# Fitting a nanobody to a TetR-type helical surface

A protein surface that mixes hydrocarbon with charge poses a chemical problem. Covering its nonpolar side chains releases water favorably, but burying its charged groups is costly unless they find partners. Our target, an HTH tetR-type domain-containing protein from Actinomycetes, presents such a surface, with leucines and alanines lying among arginines and acidic residues. All structures and outcomes here come from computational prediction, and none from experiment.

Target sequence: MTKLVDRPSERGDRRRADLVDAGLALLAESGWPAVTSRLVATRAGANVGLVHYHFGGMPRLRVEIARRATDLLIRPVVDELVGCPDTGAAVDLIRAAAGRPGDDRAARLTVEITAAAIREPEVGQVLREAFADARRRVADWLGDLRPHWTPARRAATATLLTAALDGLLLHRMLDPDLATDGAVATLAALLTAADD

Starting nanobody: QVQLVESGGGLVQAGGSLRLSCAASGFTIDDDTVRWYRQAPGKEREWVAAILPFWNIAYYADSVKGRFTISRDNAKNTVYLQMNSLKPEDTAVYYCNVVKVLPYGGSDDYWGQGTQVTVSA

Folding the sequences together gives this model.
Amino acid sequence: MTKLVDRPSERGDRRRADLVDAGLALLAESGWPAVTSRLVATRAGANVGLVHYHFGGMPRLRVEIARRATDLLIRPVVDELVGCPDTGAAVDLIRAAAGRPGDDRAARLTVEITAAAIREPEVGQVLREAFADARRRVADWLGDLRPHWTPARRAATATLLTAALDGLLLHRMLDPDLATDGAVATLAALLTAADD
Amino acid sequence: QVQLVESGGGLVQAGGSLRLSCAASGFTIDDDTVRWYRQAPGKEREWVAAILPFWNIAYYADSVKGRFTISRDNAKNTVYLQMNSLKPEDTAVYYCNVVKVLPYGGSDDYWGQGTQVTVSA
Repeated sequence: MTKLVDRPSERGDRRRADLVDAGLALLAESGWPAVTSRLVATRAGANVGLVHYHFGGMPRLRVEIARRATDLLIRPVVDELVGCPDTGAAVDLIRAAAGRPGDDRAARLTVEITAAAIREPEVGQVLREAFADARRRVADWLGDLRPHWTPARRAATATLLTAALDGLLLHRMLDPDLATDGAVATLAALLTAADD
Repeated sequence: QVQLVESGGGLVQAGGSLRLSCAASGFTIDDDTVRWYRQAPGKEREWVAAILPFWNIAYYADSVKGRFTISRDNAKNTVYLQMNSLKPEDTAVYYCNVVKVLPYGGSDDYWGQGTQVTVSA
């Protein structure tokens, strides 16, 4: 928590967070058309003027909603992956992630944030930064796990793993019966491959 | 006040089952990673299982895989650890850990005080 000279209070910080969380809930339930200043304020138990007061309007609030969604969708998975002590634990996490059943809430947030990221530069930047951070963290973890791999190999493997997991999740959202064990085993071979 | 309370521990014979509960008060855990850890006497605390938010990805340590199941009931603000086919090696104090994802890259960790599980031969 950072204090500033012309300071929002802890209560003001809480109201800002409440508005973002209300917007996130509306986005997950009903998509971007439901994310309006009126509905966000109502959901948060706030007057409509607070959106303008805290964010200057809906454009900034949408960026902050996207940032929060991105934090919740990506960071917990990356945190668990880079916390894995060995490749076996990592493979188990990847298998669990790839095998998840279609979930309307997570799937809707993913679709809505991706669509906005393609169309709106500021949302796009939020998502690009989150992916870049994820790739960096995974590459660093691979460096710890495989100290003889080159930086280039760590980076390429991190890119492939993150992209493949995203792709598998997309295919499973559309085809819940898709068998993923073989694909995960193939990915796991990349983690266990001998040094160059 | 923010609290995590584990319950459901006890004495059980090998091959038996227990269900542990981790109930949160003072905050909701819907959007949080929840983990179970255990610590046997004279040993370091070890990770057992985790369940992630939104995706509900659940994964397990090798020593418990196939025997333990982690699950989340958001209506009760509670996470469970179903422990089947218990072995004497599972004897430990079991701890619940909640990782709350904060805005702008931060996180807070919360721990319960633990619940004892004892598995007799």

Residues are numbered sequentially along each chain, without an antibody numbering scheme. Every change is in the binder, and each variant is built from and compared with the incumbent, the best design so far.

## Y59→N/P103→N

In CDR2, Y59 hydrogen-bonds to target E80 and rests against L93. In CDR3, P103 only grazes target R68. For binding to the target, Y59→N/P103→N is predicted to be beneficial, and the variant becomes the incumbent.

N59 keeps only the L93 contact, while N103 meets target A17 and hydrogen-bonds to R68. The CDR3 gain may outweigh the lost bond, but neither change is tested alone.

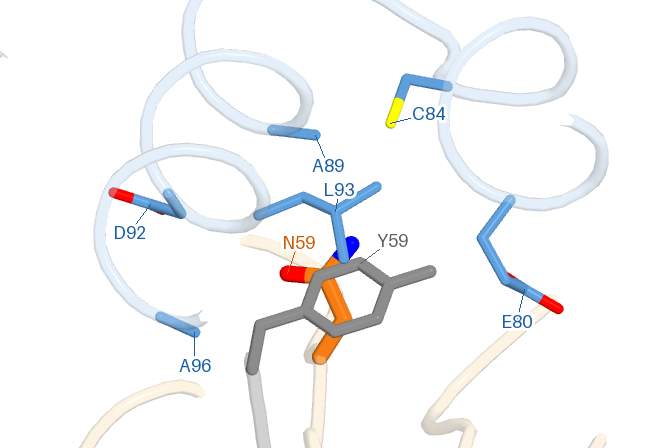
Y59→N near target E80 and L93, with the old side chain gray, the new one orange and target residues blue. These views use one predicted model apiece and draw its polar contacts as dashes; the text goes by what most predictions agree on, which may be fewer bonds.

## D31→E/F54→H/N59→R/V101→I

D31 touches target L72, F54 lies among target L24, L72, L73, R105 and A106, and N59 touches target L93. The V101 backbone bonds to target R68. It is this fourfold change whose consequences are modelled here: binding worsens greatly.

No reliable binding arrangement emerges. A polar histidine among leucines is a plausible cause, though the other changes may contribute.

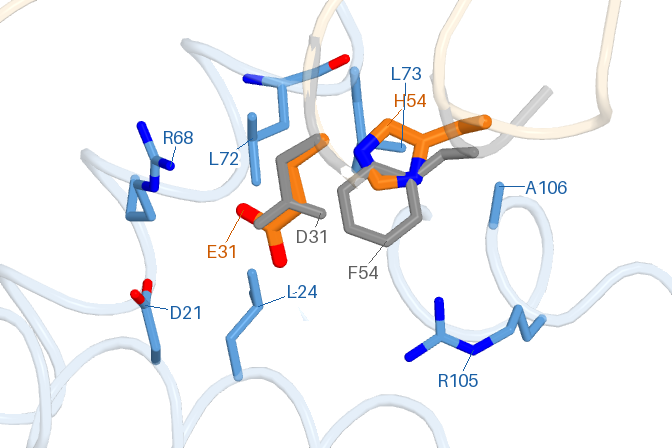
F54→H and D31→E overlaid on the earlier pose, near target L72, L73 and R105.

## L52→Q/P53→F

In CDR2, L52 covers target P76, V77 and E80, and P53 also touches P76. The L52→Q/P53→F variant is expected to lose much of its affinity.

The binder cannot be placed with confidence. Glutamine may suit the largely nonpolar patch poorly, or phenylalanine may crowd the loop.

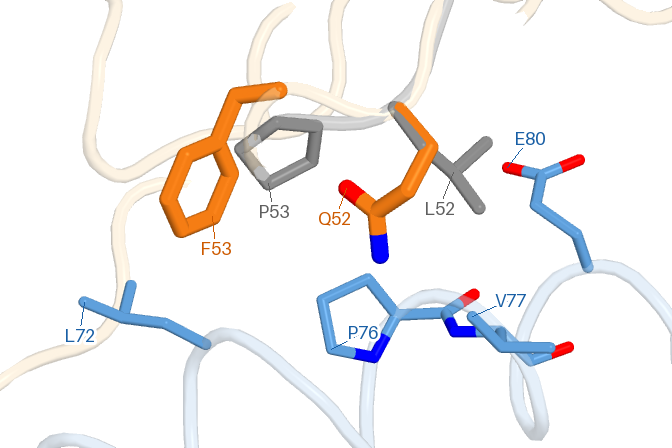
L52→Q/P53→F overlaid on the earlier pose, near target P76, V77 and E80.

## R35→K/F54→I

R35 in CDR1 forms a salt bridge with target E80, while F54 occupies the target's leucine cluster. For predicted binding, R35→K/F54→I is beneficial, and both changes carry forward.

K35 keeps the bridge, and I54 contacts target L72, L73, A106 and L109. New hydrogen bonds join binder N56 to target D103 and the binder's L102 backbone to target R75. A smaller hydrophobe may let the loops settle better, although its effect is not isolated.

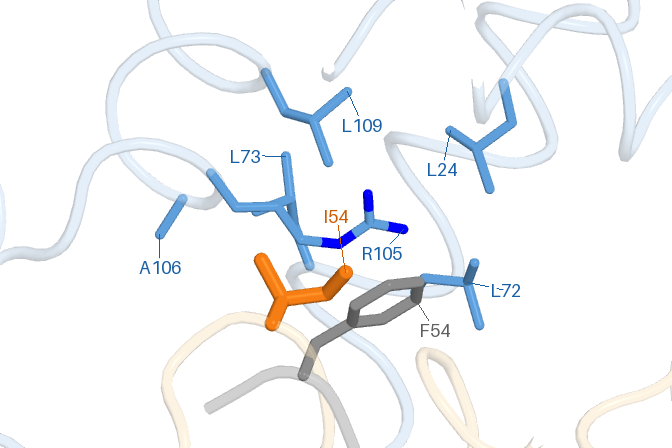
F54→I beside target L72, L73, A106 and L109.

## P53→L

P53 sits against target P76. It is P53→L alone whose consequences are computed here: binding improves, giving a new incumbent.

L53 has no lasting contact with the target, so direct packing does not explain the gain. Binder W55 and I57 now reach target V77 and R100 respectively, while I54 and W55 shed some other contacts. Proline restricts the backbone, and removing it may let CDR2 adjust.

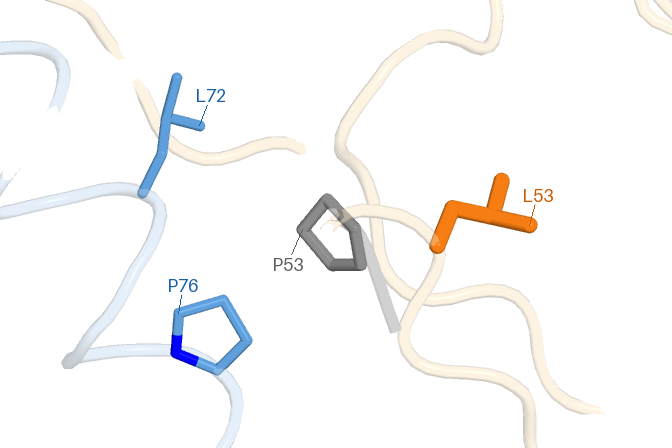
P53→L near target L72 and P76.

## W55→V/N59→K

W55 in CDR2 contacts target L73, V77, R100, A106 and L169, and hydrogen-bonds to the L73 backbone. N59 only brushes target A89, D92 and L93. The W55→V/N59→K variant is predicted to lose affinity sharply.

No convincing complex forms. Valine has neither the broad surface nor the NH donor of an indole ring, which probably matters, though lysine may add to the loss.

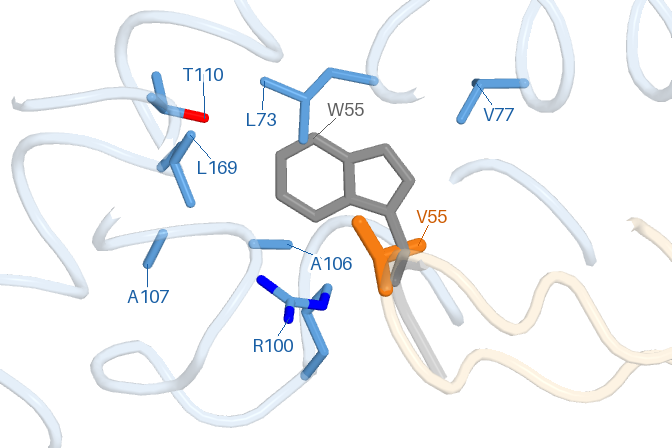
W55→V overlaid on the earlier pose, among target L73, R100 and L169.

## I57→T/Y104→E

I57 in CDR2 lies over target A96, A97 and R100, whereas Y104 in CDR3 has no consistent partner. For binding to the target, I57→T/Y104→E is computed to be highly detrimental.

The binder's position becomes uncertain. Threonine may cover the alanines poorly, or the new charge may disturb CDR3.

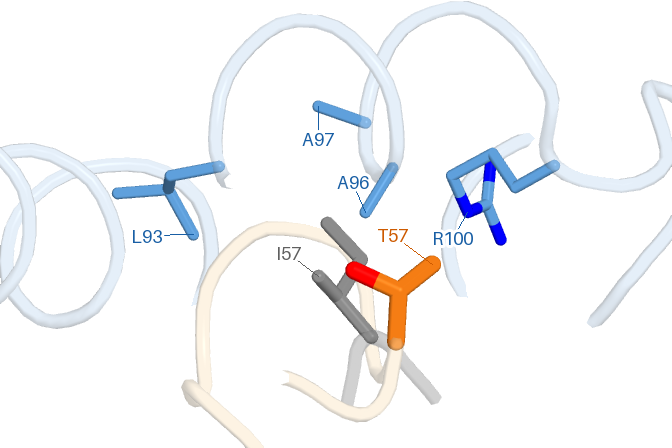
I57→T overlaid on the earlier pose, near target A96, A97 and R100.

## W55→V/N103→E

W55 fills the space bordered by target L73, R100 and L169, and N103 touches target A17 and R68. It is W55→V/N103→E whose consequences are predicted here: binding worsens severely.

Again there is no dependable pose. Both variants containing V55 fare alike, which strengthens the case for tryptophan without isolating it.

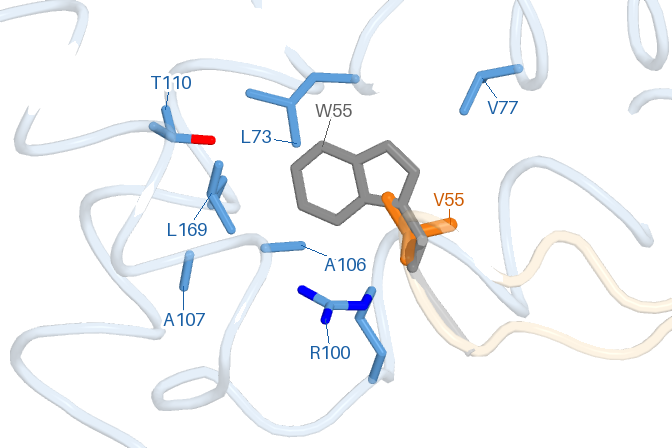
W55→V overlaid on the earlier pose, near target V77, A106 and L169.

## L102→H

L102 in CDR3 hydrogen-bonds through its backbone to target R68. The L102→H variant is expected to lose affinity.

H102 makes only glancing contact with R68. Histidine has the same backbone groups as leucine, so the side chain probably influences where those groups sit.

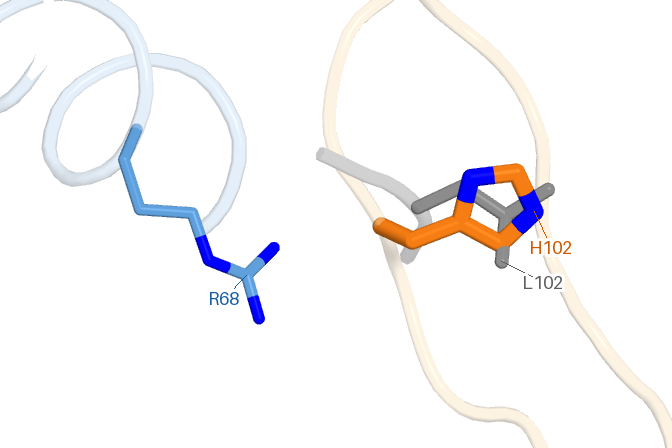
L102→H beside target R68.

## I54→V/N59→D

I54 rests on target L72 and L73, while N59 skims target A89, D92 and L93. For modelled binding, I54→V/N59→D is strongly detrimental.

The prediction yields no trustworthy arrangement. Valine may be too short to cover the leucines, and aspartate may be repelled by target E80 and D92.

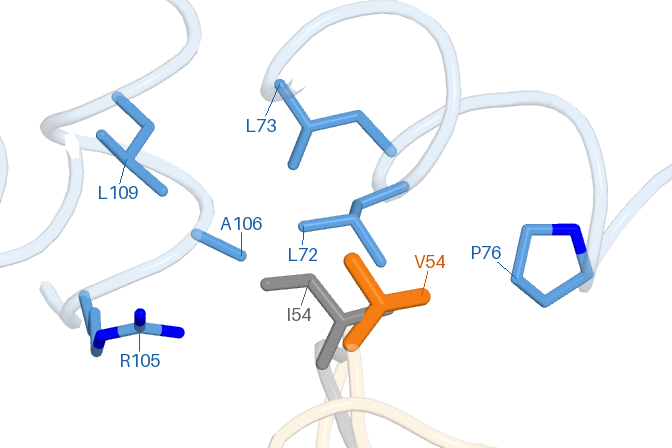
I54→V overlaid on the earlier pose, near target L72 and L73.

## N59→M/V101→D

N59 is only lightly engaged near target L93. V101 contacts target D71, L72, R75 and P76, besides its backbone bond to R68. It is N59→M/V101→D whose consequences are modelled here: binding worsens greatly.

M59 lies against target E80 and L93, but D101 retains only the backbone bond. The likelier cause is a carboxylate replacing a nonpolar group beside the target's acidic D71.

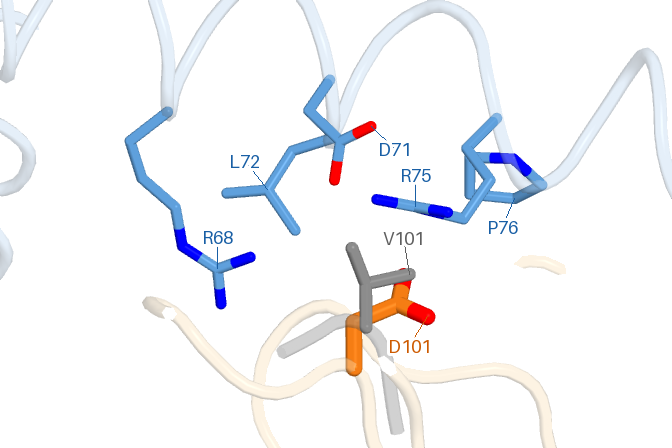
V101→D among target R68, D71, L72 and R75.

## K35→R/V101→I/N103→A/D108→Y

K35 pairs with target E80, V101 sits by target L72, and N103 touches target A17 and R68. D108 in CDR3 has no regular contact. This variant is predicted to gain affinity, and it becomes the incumbent.

R35, I101 and A103 keep their predecessors' partners, and Y108 stays unengaged. Binder N59 gains a hydrogen bond to the target's A89 backbone. Isoleucine may fill its site better, but such similar contacts do not reveal which change helps.

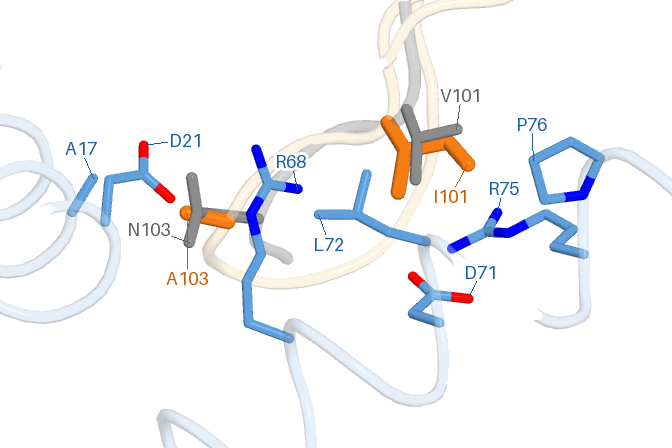
V101→I and N103→A near target A17, R68, L72 and R75.

## L52→I/N59→Y

L52 covers target P76, V77 and E80, while N59 bonds to target A89 and touches L93. For binding to the target, L52→I/N59→Y is predicted to be very detrimental.

No well-defined complex results. Tyrosine was accommodated at position 59 in the starting design, so suspicion falls on I52, whose branch lies nearer the backbone than leucine's.

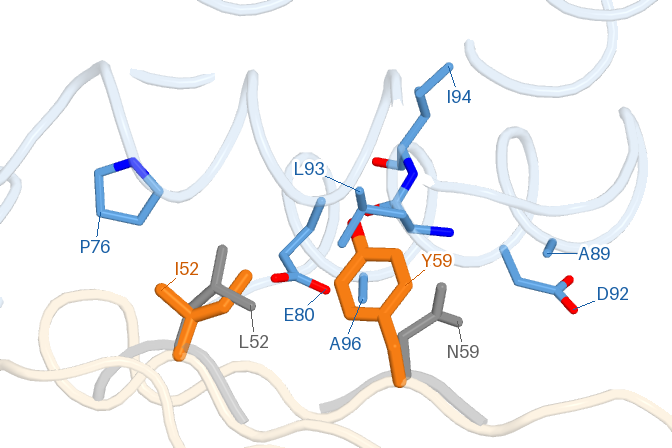
L52→I/N59→Y overlaid on the earlier pose, near target P76, E80 and L93.

## D31→Y/N59→Y

D31 in CDR1 touches target L72 and forms a salt bridge with R105. N59 still engages target A89 and L93. It is D31→Y/N59→Y whose consequences are computed here: binding improves, and both changes are kept.

Y31 spreads over target L24, L72 and R105, and binder D30 takes up the salt bridge. Y59 hydrogen-bonds to target E80 and contacts C84, A89, D92 and L93. Binder W47 reaches target A89, and the binder's A58 backbone bonds to target R95. Both rings plausibly add buried surface, and the fit of Y59 further implicates I52 in the preceding loss.

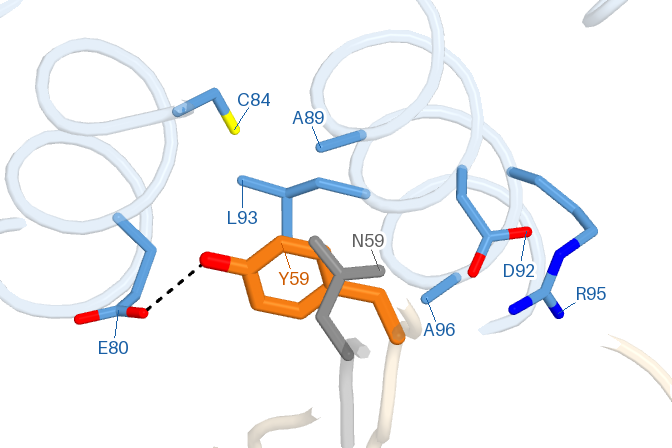
N59→Y among target E80, C84, A89, D92 and L93.

## A58→I/Y59→R

A58 in CDR2 makes the backbone bond to target R95, and Y59 spans the patch between target E80 and L93. The A58→I/Y59→R variant is expected to lose a great deal of affinity.

I58 loses that bond and merely brushes target A96. R59 forms a salt bridge with E80 and touches L93, but binder T33 and W47 lose their contacts, and binder D62 nears the like-charged target D92. An ion pair apparently cannot repay these losses.

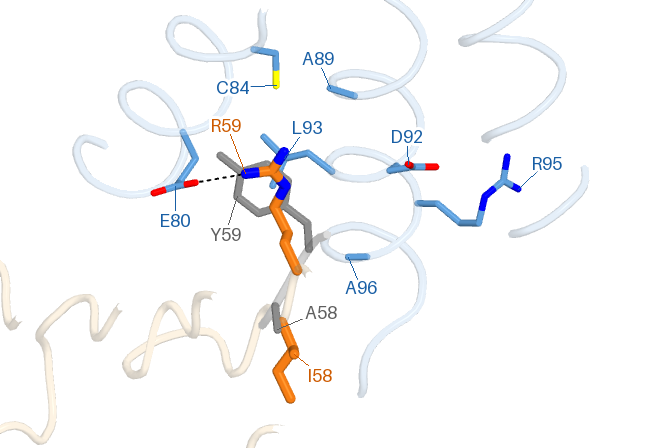
A58→I/Y59→R near target E80, L93, R95 and A96.

## D30→E/I101→V

D30 in CDR1 holds target R105 through a salt bridge and a backbone bond. I101 touches target L72 and R75 and bonds to R68. For predicted binding, D30→E/I101→V is detrimental.

E30 scarcely meets R105, and V101 no longer touches R75. Binder Y31 also loses R105, and A58 its bond to target R95. Both changes preserve chemical character, suggesting that length matters at one or both positions.

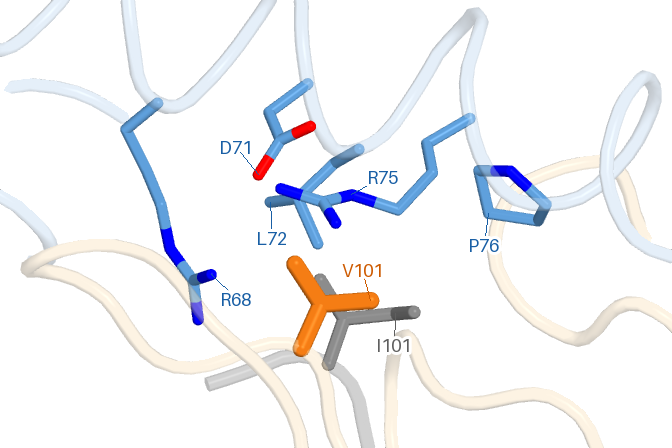
I101→V beside target R68, L72 and R75.

## I54→F/I101→V

I54 contacts target L72, L73 and A106, and I101 lies against target L72 and R75. It is I54→F/I101→V whose consequences are predicted here: binding worsens greatly.

F54 additionally reaches target R105 and L109, yet V101 loses R75. Binder A58 loses its bond to target R95, and Y59 parts from target C84 and A89. The larger ring may shift CDR2, gaining local contacts at the expense of distant ones, though valine may share the responsibility.

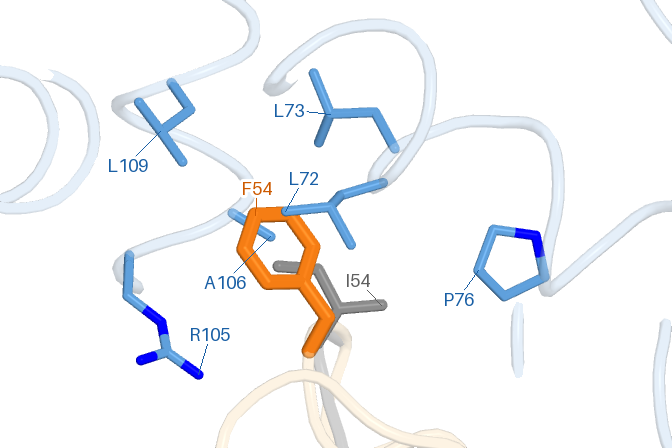
I54→F among target L72, L73, R105 and L109.

## What this target wants from a binder

The best design is the incumbent produced by D31→Y/N59→Y. Its interface is confidently modelled, and its predicted binding is far better than the starting design's. The net changes are D31→Y/P53→L/F54→I/V101→I/P103→A/D108→Y.

Final sequence: QVQLVESGGGLVQAGGSLRLSCAASGFTIDYDTVRWYRQAPGKEREWVAAILLIWNIAYYADSVKGRFTISRDNAKNTVYLQMNSLKPEDTAVYYCNVVKILAYGGSYDYWGQGTQVTVSA

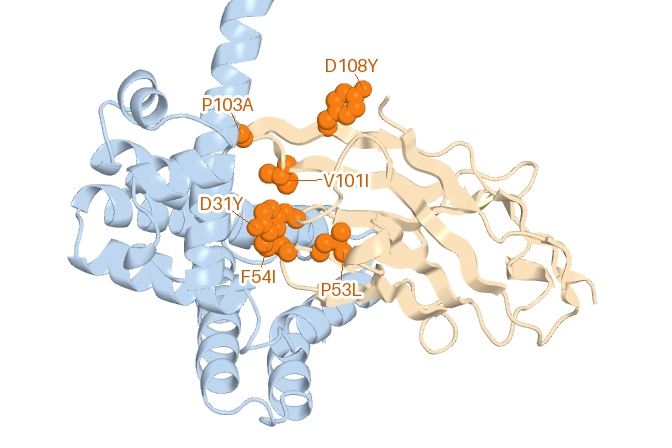
The final complex, with the target pale blue, the binder pale orange and side chains that differ from the start as orange spheres.

The predictions favor a closely fitted hydrophobic center in CDR2: L52 over target P76 and V77, I54 against target L72 and L73, W55 bonded to the target's L73 backbone, and I57 over target A96 and A97. Leucine is preferred to proline at position 53, perhaps for loop shape.

Around that center, they favor tyrosines at binder positions 31 and 59, isoleucine at 101, and leucine at 102, with the CDR3 backbone bonded to target R68 and R75. Binder D30, R35 and K65 supply opposite charges for target R105, E80 and D92 respectively.

The predictions disfavor histidine at binder position 102. They also disfavor variants with polar residues at 52, 54, 57 or 101, valine at 54 or 55, a charge at 59, or even isoleucine at 52. Those latter warnings come from combined changes and remain inferences, but together they suggest that this surface selects for side-chain shape as well as hydrophobicity.